Reshaping a nanobody against a bacterial GntR-family regulator

The surface this nanobody covers has two neighbouring parts: a loop near the target's N-terminus that leads into a helix, and a turn between two later helices, together with its flanks. Both mix exposed hydrophobic side chains with polar groups and accessible backbone. The target is a GntR-family regulatory protein from Bacillota, possibly just one domain of it.

Target sequence: MFFIDTLSEVPIYTQICNGIIKEIAEGNLKNGDELPSVRQLAKDFGINPMTVNKAYGILKSENIIEIDRRIGSIVYVRCTKKILKT

Starting nanobody: QVQLVESGGGSVQAGGSLRLSCAASGSIDSITATGWYRQAPGKQRELVAAIYRGGNIKYADFVKGRFTISRDNAKNTVYLQMNSLKPEDTAVYYCKASTYSDDGDGDNIKYWGQGTQVTVSS

Here is the predicted structure of the unmutated complex.
């Protein structure tokens, strides 16, 4: 799990994106791993759900995560990009 | 929409103590975090300590137990108790607050105080 710094000048949605990418690069998240829903992650960080939605939208557009809407809205890692570990 | 007023700065001898206060007014219910930053001449502004709405606290490494951040919710004031002050602590100290926005863009709005000078003599 990574920390969100609401005092930082880095936008919160950018911090979420970078944090998830870092967890994947470090092997703490793997393809097929489930991520929290938008609402749950927003609750966990104490932030606006719209911020999480924006971050997840970016990660989906980059083919890093996927949203399976067939059985609710389940978010999970589906990274097709090579992420540098160093 | 949030105003921050700092006080408590001044001059002290090395080894001395000061308590900084950051009083918040306005839309204070939206504040998610408050932090103290400092900027010495010729250096970049750096975090000293932060306190978050959930009660989490963060200190810079150079603090090494000398400073304590605390919050008085009844007074809407965040304090920085500075003990064992060193000449290296001489700087302008700034209060910064982050506020939650309900507007859907999802990022917080940041506010700064005007700064208060702390001078530590040998």

Every structure here, and every gain, loss or tie, is a computational estimate rather than a measurement. Numbering runs sequentially along each chain, with no antibody scheme. Replacements are always in the nanobody, and each mutant is made from and compared with the current lead, initially the starting design.

The first mutant combines G35W in CDR1 with Y100T in CDR3. G35 only grazes the target's L7, while Y100 rests against the target's I47 and N48. The variant looks like a much worse binder than the current lead, and it cannot be placed reliably on the target. Tryptophan may crowd L7, and threonine gives up a broad aromatic surface, but this pair cannot separate the effects.

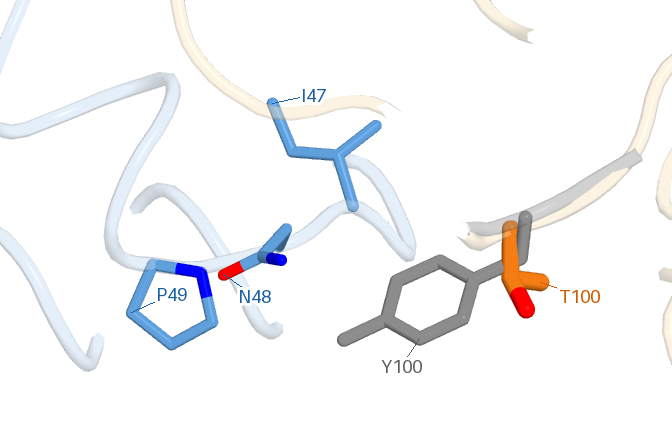
Y100T near the target's I47, N48 and P49, with the mutant laid onto the earlier pose; in the close-ups, old side chains are gray, new ones orange and target residues blue. In every panel, a dashed line is a polar contact in that particular model; the text follows the consensus of the predictions, so the two can differ.

G104D changes a CDR3 glycine that brushes the target's M50. The modelled complex is likely about as tight as before. Aspartate makes the same glancing contact, so the position probably leaves room for a charge without offering it a partner.

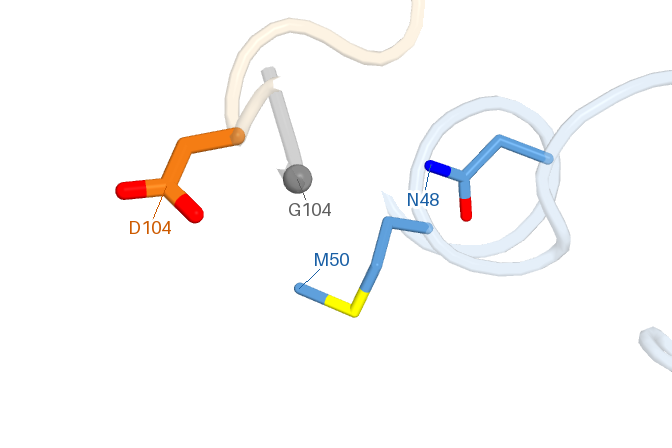
G104D beside the target's N48 and M50.

K96N replaces a CDR3 lysine that lies along the target's L7, hydrogen-bonds to its backbone and forms a salt bridge with the target's E9. The prediction is a large setback. No dependable binding mode emerges. Asparagine is short and neutral, and presumably supplies neither the reach nor the charge this spot needs.

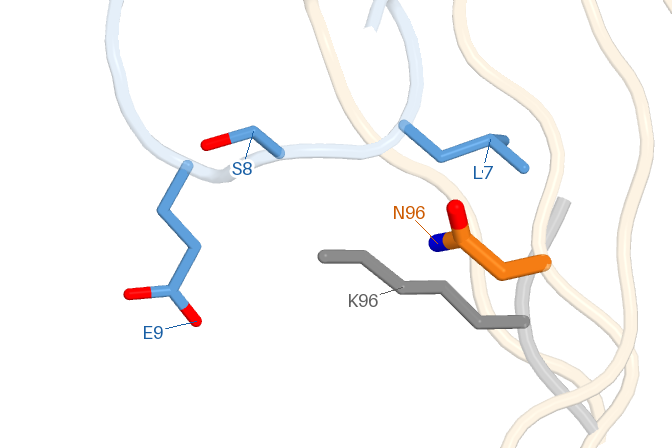
K96N with the target's L7, S8 and E9.

G104P returns to the glycine at the edge of the target's M50. This variant is expected to bind on par with the current lead. The proline ring does settle against the methionine, but that extra contact seems to be worth little. Glycine stays.

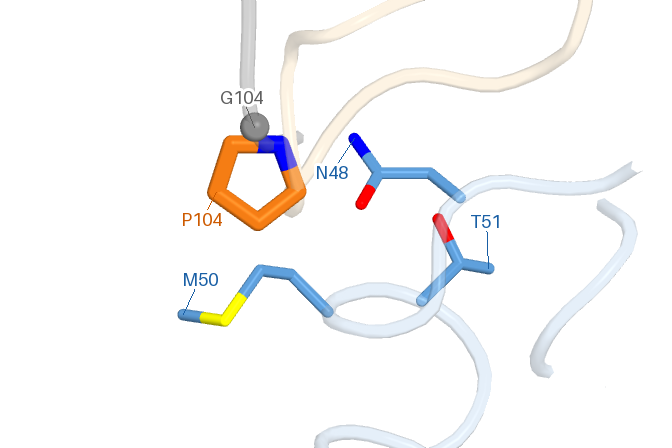
G104P with the target's N48, M50 and T51.

T34L alters a CDR1 threonine in marginal contact with the target's L7. It yields a binder predicted to grip about as firmly as the current lead. Leucine gets no more purchase on L7, perhaps because this side chain points away from it, and it is not kept.

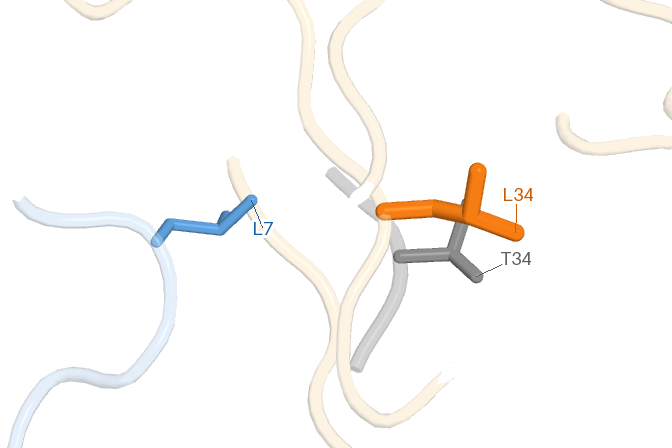
T34L near the target's L7.

D105H exchanges a CDR3 aspartate that just reaches the target's K54. In the model it looks like a worse binder, and its position on the target becomes uncertain. Histidine may lose a loose attraction to the lysine or suit the loop poorly; so faint an original contact cannot settle which.

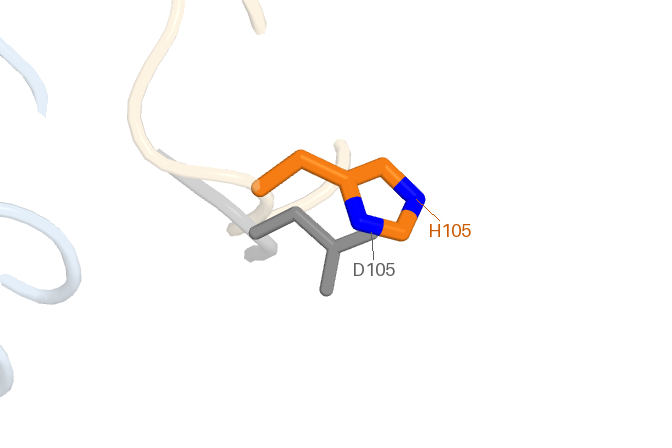
Close-up of the nanobody's D105H replacement.

Y100S and G106L come together in CDR3. Y100 covers the target's I47 and N48, and the backbone of G106 hydrogen-bonds to the target's T51. The complex is predicted to be looser than the current lead's, with no convincing arrangement of the partners. Serine removes the ring, and leucine adds bulk where the main chain approaches the target closely. Either could be responsible.

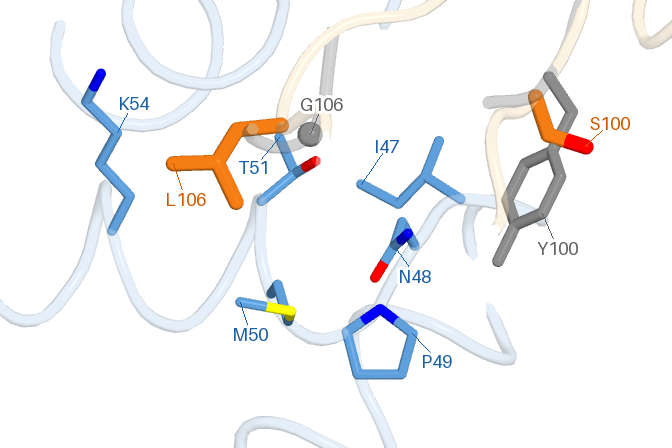
G106L and Y100S with the target's I47, N48, P49, M50, T51 and K54.

S98D changes a CDR3 serine that nestles against the target's T6 and L7 and hydrogen-bonds to the T6 backbone. The computed outcome is a major setback, leaving no trustworthy geometry to inspect. A carboxylate is probably costly to bury beside leucine, and it cannot donate a hydrogen bond as the serine hydroxyl can.

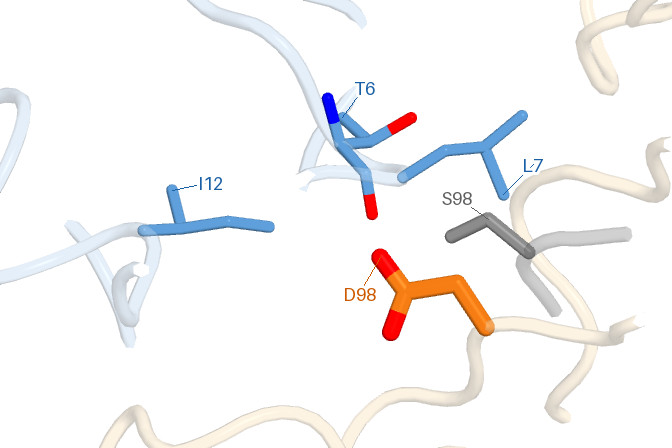
S98D with the target's T6, L7 and I12.

Y52N in CDR2 is paired with Y100N. Y52 leans on the target's F3 and L7 and hydrogen-bonds to its D5, while Y100 meets the target's I47 and N48. This mutant is expected to bind more weakly, and the model does not settle on a clear complex. Small amides are plausibly poor substitutes for rings on hydrophobic patches, though neither tyrosine's share is isolated.

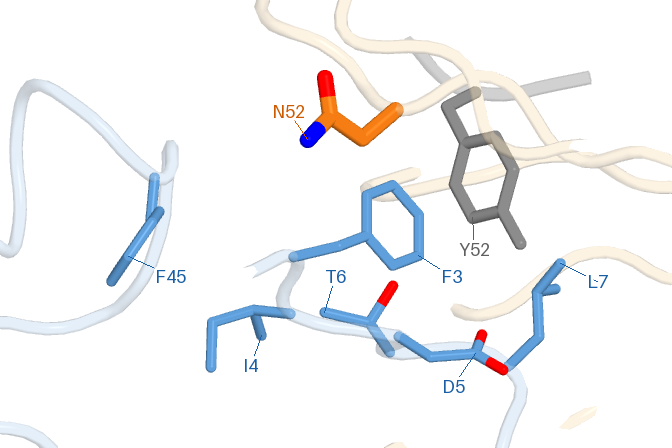
Y52N with the target's F3, I4, D5, T6, L7 and F45.

G35L revisits, on its own, the CDR1 glycine that skims the target's L7. The resulting binder is predicted to hold on far less firmly, with no credible fit. Tryptophan here also accompanied a large drop, so I infer that the absence of a side chain matters, whether to leave room for L7 or to preserve the nanobody's own packing.

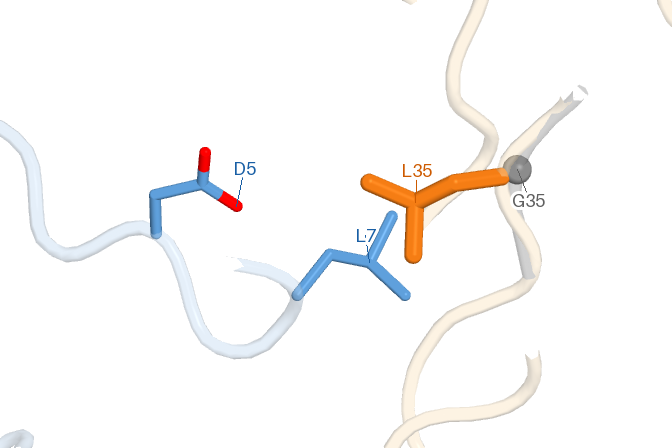
G35L near the target's D5 and L7, with the mutant laid onto the earlier pose.

T32V in CDR1 arrives with D105P in CDR3. T32 hydrogen-bonds to the target's T6, and D105 lightly contacts the target's K54. Computationally, this looks like a better binder, and it becomes the current lead with both replacements. V32 trades the hydrogen bond for contact with the target's G46. P105 sits against the target's M50 and K54, and its backbone hydrogen-bonds to the target's T51. Nearby, the nanobody's G104 gains a backbone hydrogen bond to the target's N48, and its D107 meets the target's I12 more closely. Proline may brace the loop while offering a nonpolar face that histidine did not, but valine could contribute too.

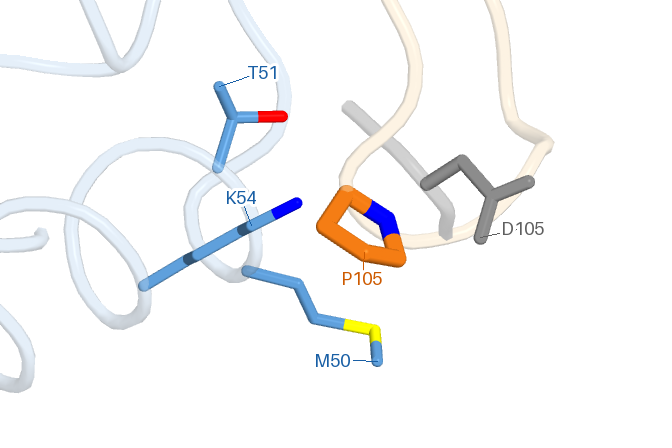
D105P with the target's M50, T51 and K54.

A50T in CDR2 is combined with S101Y in CDR3. A50 sits at the fringe of the target's L7, and the S101 backbone hydrogen-bonds to the target's N48. The modelled complex is likely much looser than the current lead's, and its orientation is unresolved. Both side chains grow, so crowding near L7 or a distorted CDR3 could explain it.

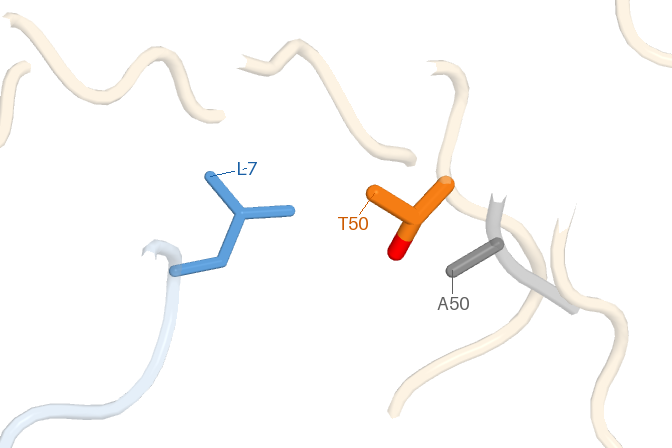
A50T near the target's L7.

R53L replaces a CDR2 arginine that has no consistent contact with the target. The prediction is an improvement, and L53 joins the current lead. Leucine lies against the target's F45, at the end of a helix. A compact hydrophobic group probably suits that spot better than a long cation close to the target's K43.

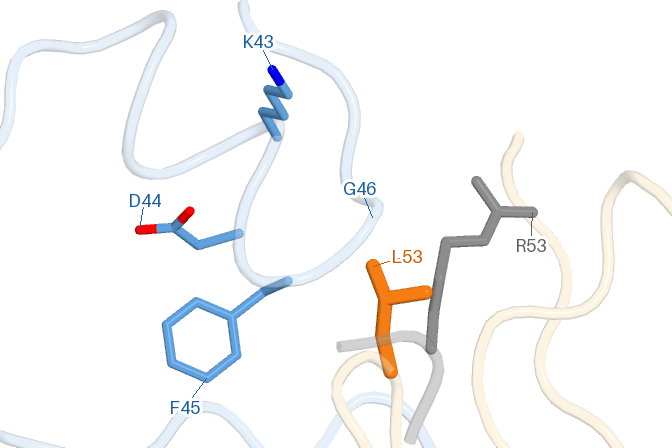
R53L with the target's K43, D44, F45 and G46.

S101N changes only the CDR3 serine whose backbone bonds to the target's N48. The variant is expected to bind more strongly, and it becomes the current lead. Asparagine keeps the same backbone bond and adds no evident contact, so the interface does not explain the gain. An effect on loop shape is possible.

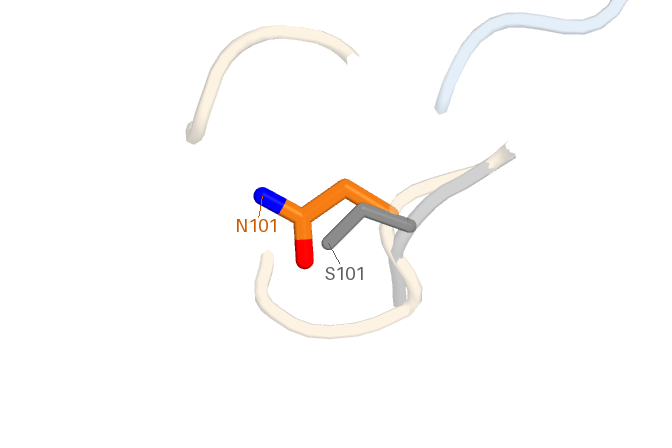
Close-up of the nanobody's S101N replacement.

L53R restores arginine where leucine, in the current lead, only skirts the target's K43, D44, F45 and G46. The binder is predicted to grip less firmly. Arginine again finds no stable partner, and a new contact between the nanobody's N108 and the target's T6 evidently does not compensate. Leucine stays, favored in both directions despite its light contact.

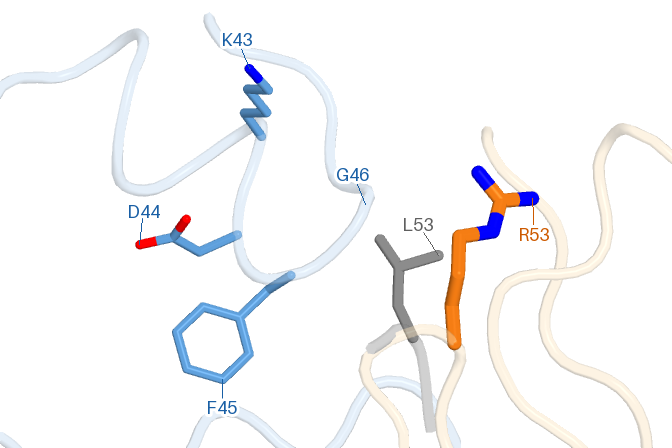
L53R with the target's K43, D44, F45 and G46.

S98T adds a methyl group to the serine that fits against the target's T6 and L7 and bonds to the T6 backbone. It looks like a worse binder in the model. Threonine still touches both residues and hydrogen-bonds to T6, though no longer to its backbone. The nanobody's K58 gains a salt bridge with the target's D5, and its N108 contacts the target's T6, yet serine remains preferred. Taken with the aspartate result, this suggests a snug site that needs a small, precisely placed hydroxyl.

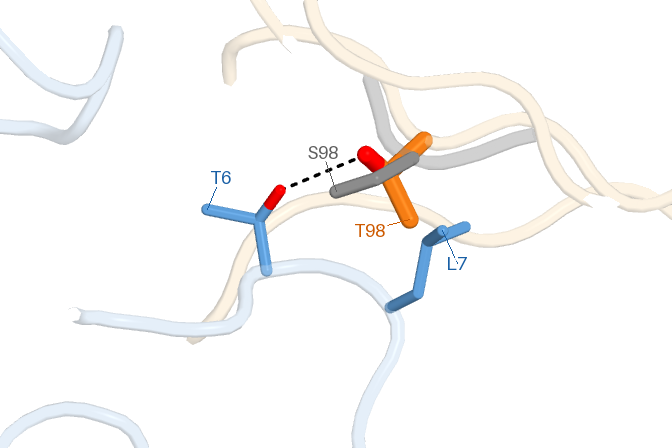
S98T with the target's T6 and L7.

N56R in CDR2 is tried with D102S in CDR3. N56 grazes the target's F3, and the D102 backbone hydrogen-bonds to the target's N48. The predicted complex is about as tight as the current lead's, so neither replacement is kept. S102 preserves the backbone bond. R56 now lies on F3, while the nanobody's K58 leaves F3 for a salt bridge with the target's D5, which may amount to an even exchange.

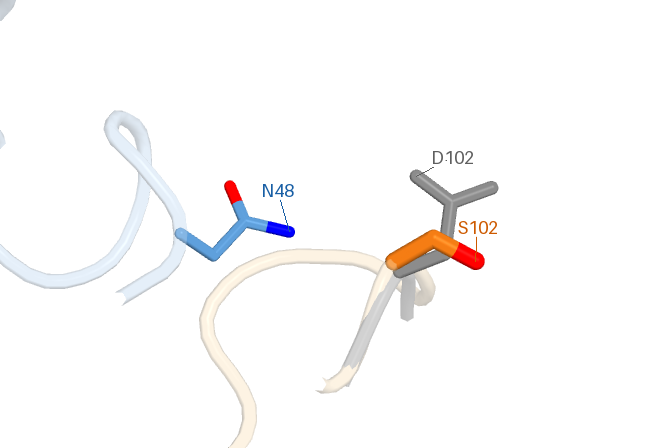
D102S beside the target's N48.

The best design overall carries T32V, R53L, S101N and D105P. It is predicted to bind far better than the start, although its modelled interface is only moderately certain.

Final nanobody: QVQLVESGGGSVQAGGSLRLSCAASGSIDSIVATGWYRQAPGKQRELVAAIYLGGNIKYADFVKGRFTISRDNAKNTVYLQMNSLKPEDTAVYYCKASTYNDDGPGDNIKYWGQGTQVTVSS

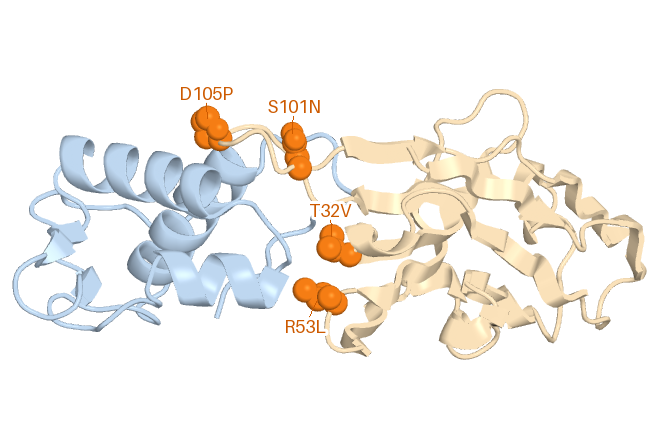
The final complex, with the target pale blue, the nanobody pale orange and side chains that differ from the start as orange spheres.

On the target's N-terminal loop, the predictions favor a close fit around L7. The nanobody's K96 provides length and a positive charge for the target's E9, and its S98 offers a small hydroxyl to the target's T6 backbone. The nanobody's A33 and Y52 also flank L7, and glycine is preferred at its position 35. The aromatic Y52 and Y100 seem worth keeping, though they were only changed in pairs.

Around the target's F45, G46, M50 and K54, the predictions favor compact nonpolar side chains: leucine at nanobody position 53, and valine at 32 with proline at 105 as a pair. CDR3 meets the target's N48 and T51 largely through its backbone, with asparagine preferred at 101 and glycine retained at 106. Nanobody positions 34 and 104 tolerate the replacements tried without predicted benefit. The models argue against bulk at 35, a short neutral residue at 96, charge or branching at 98, arginine at 53 and histidine at 105.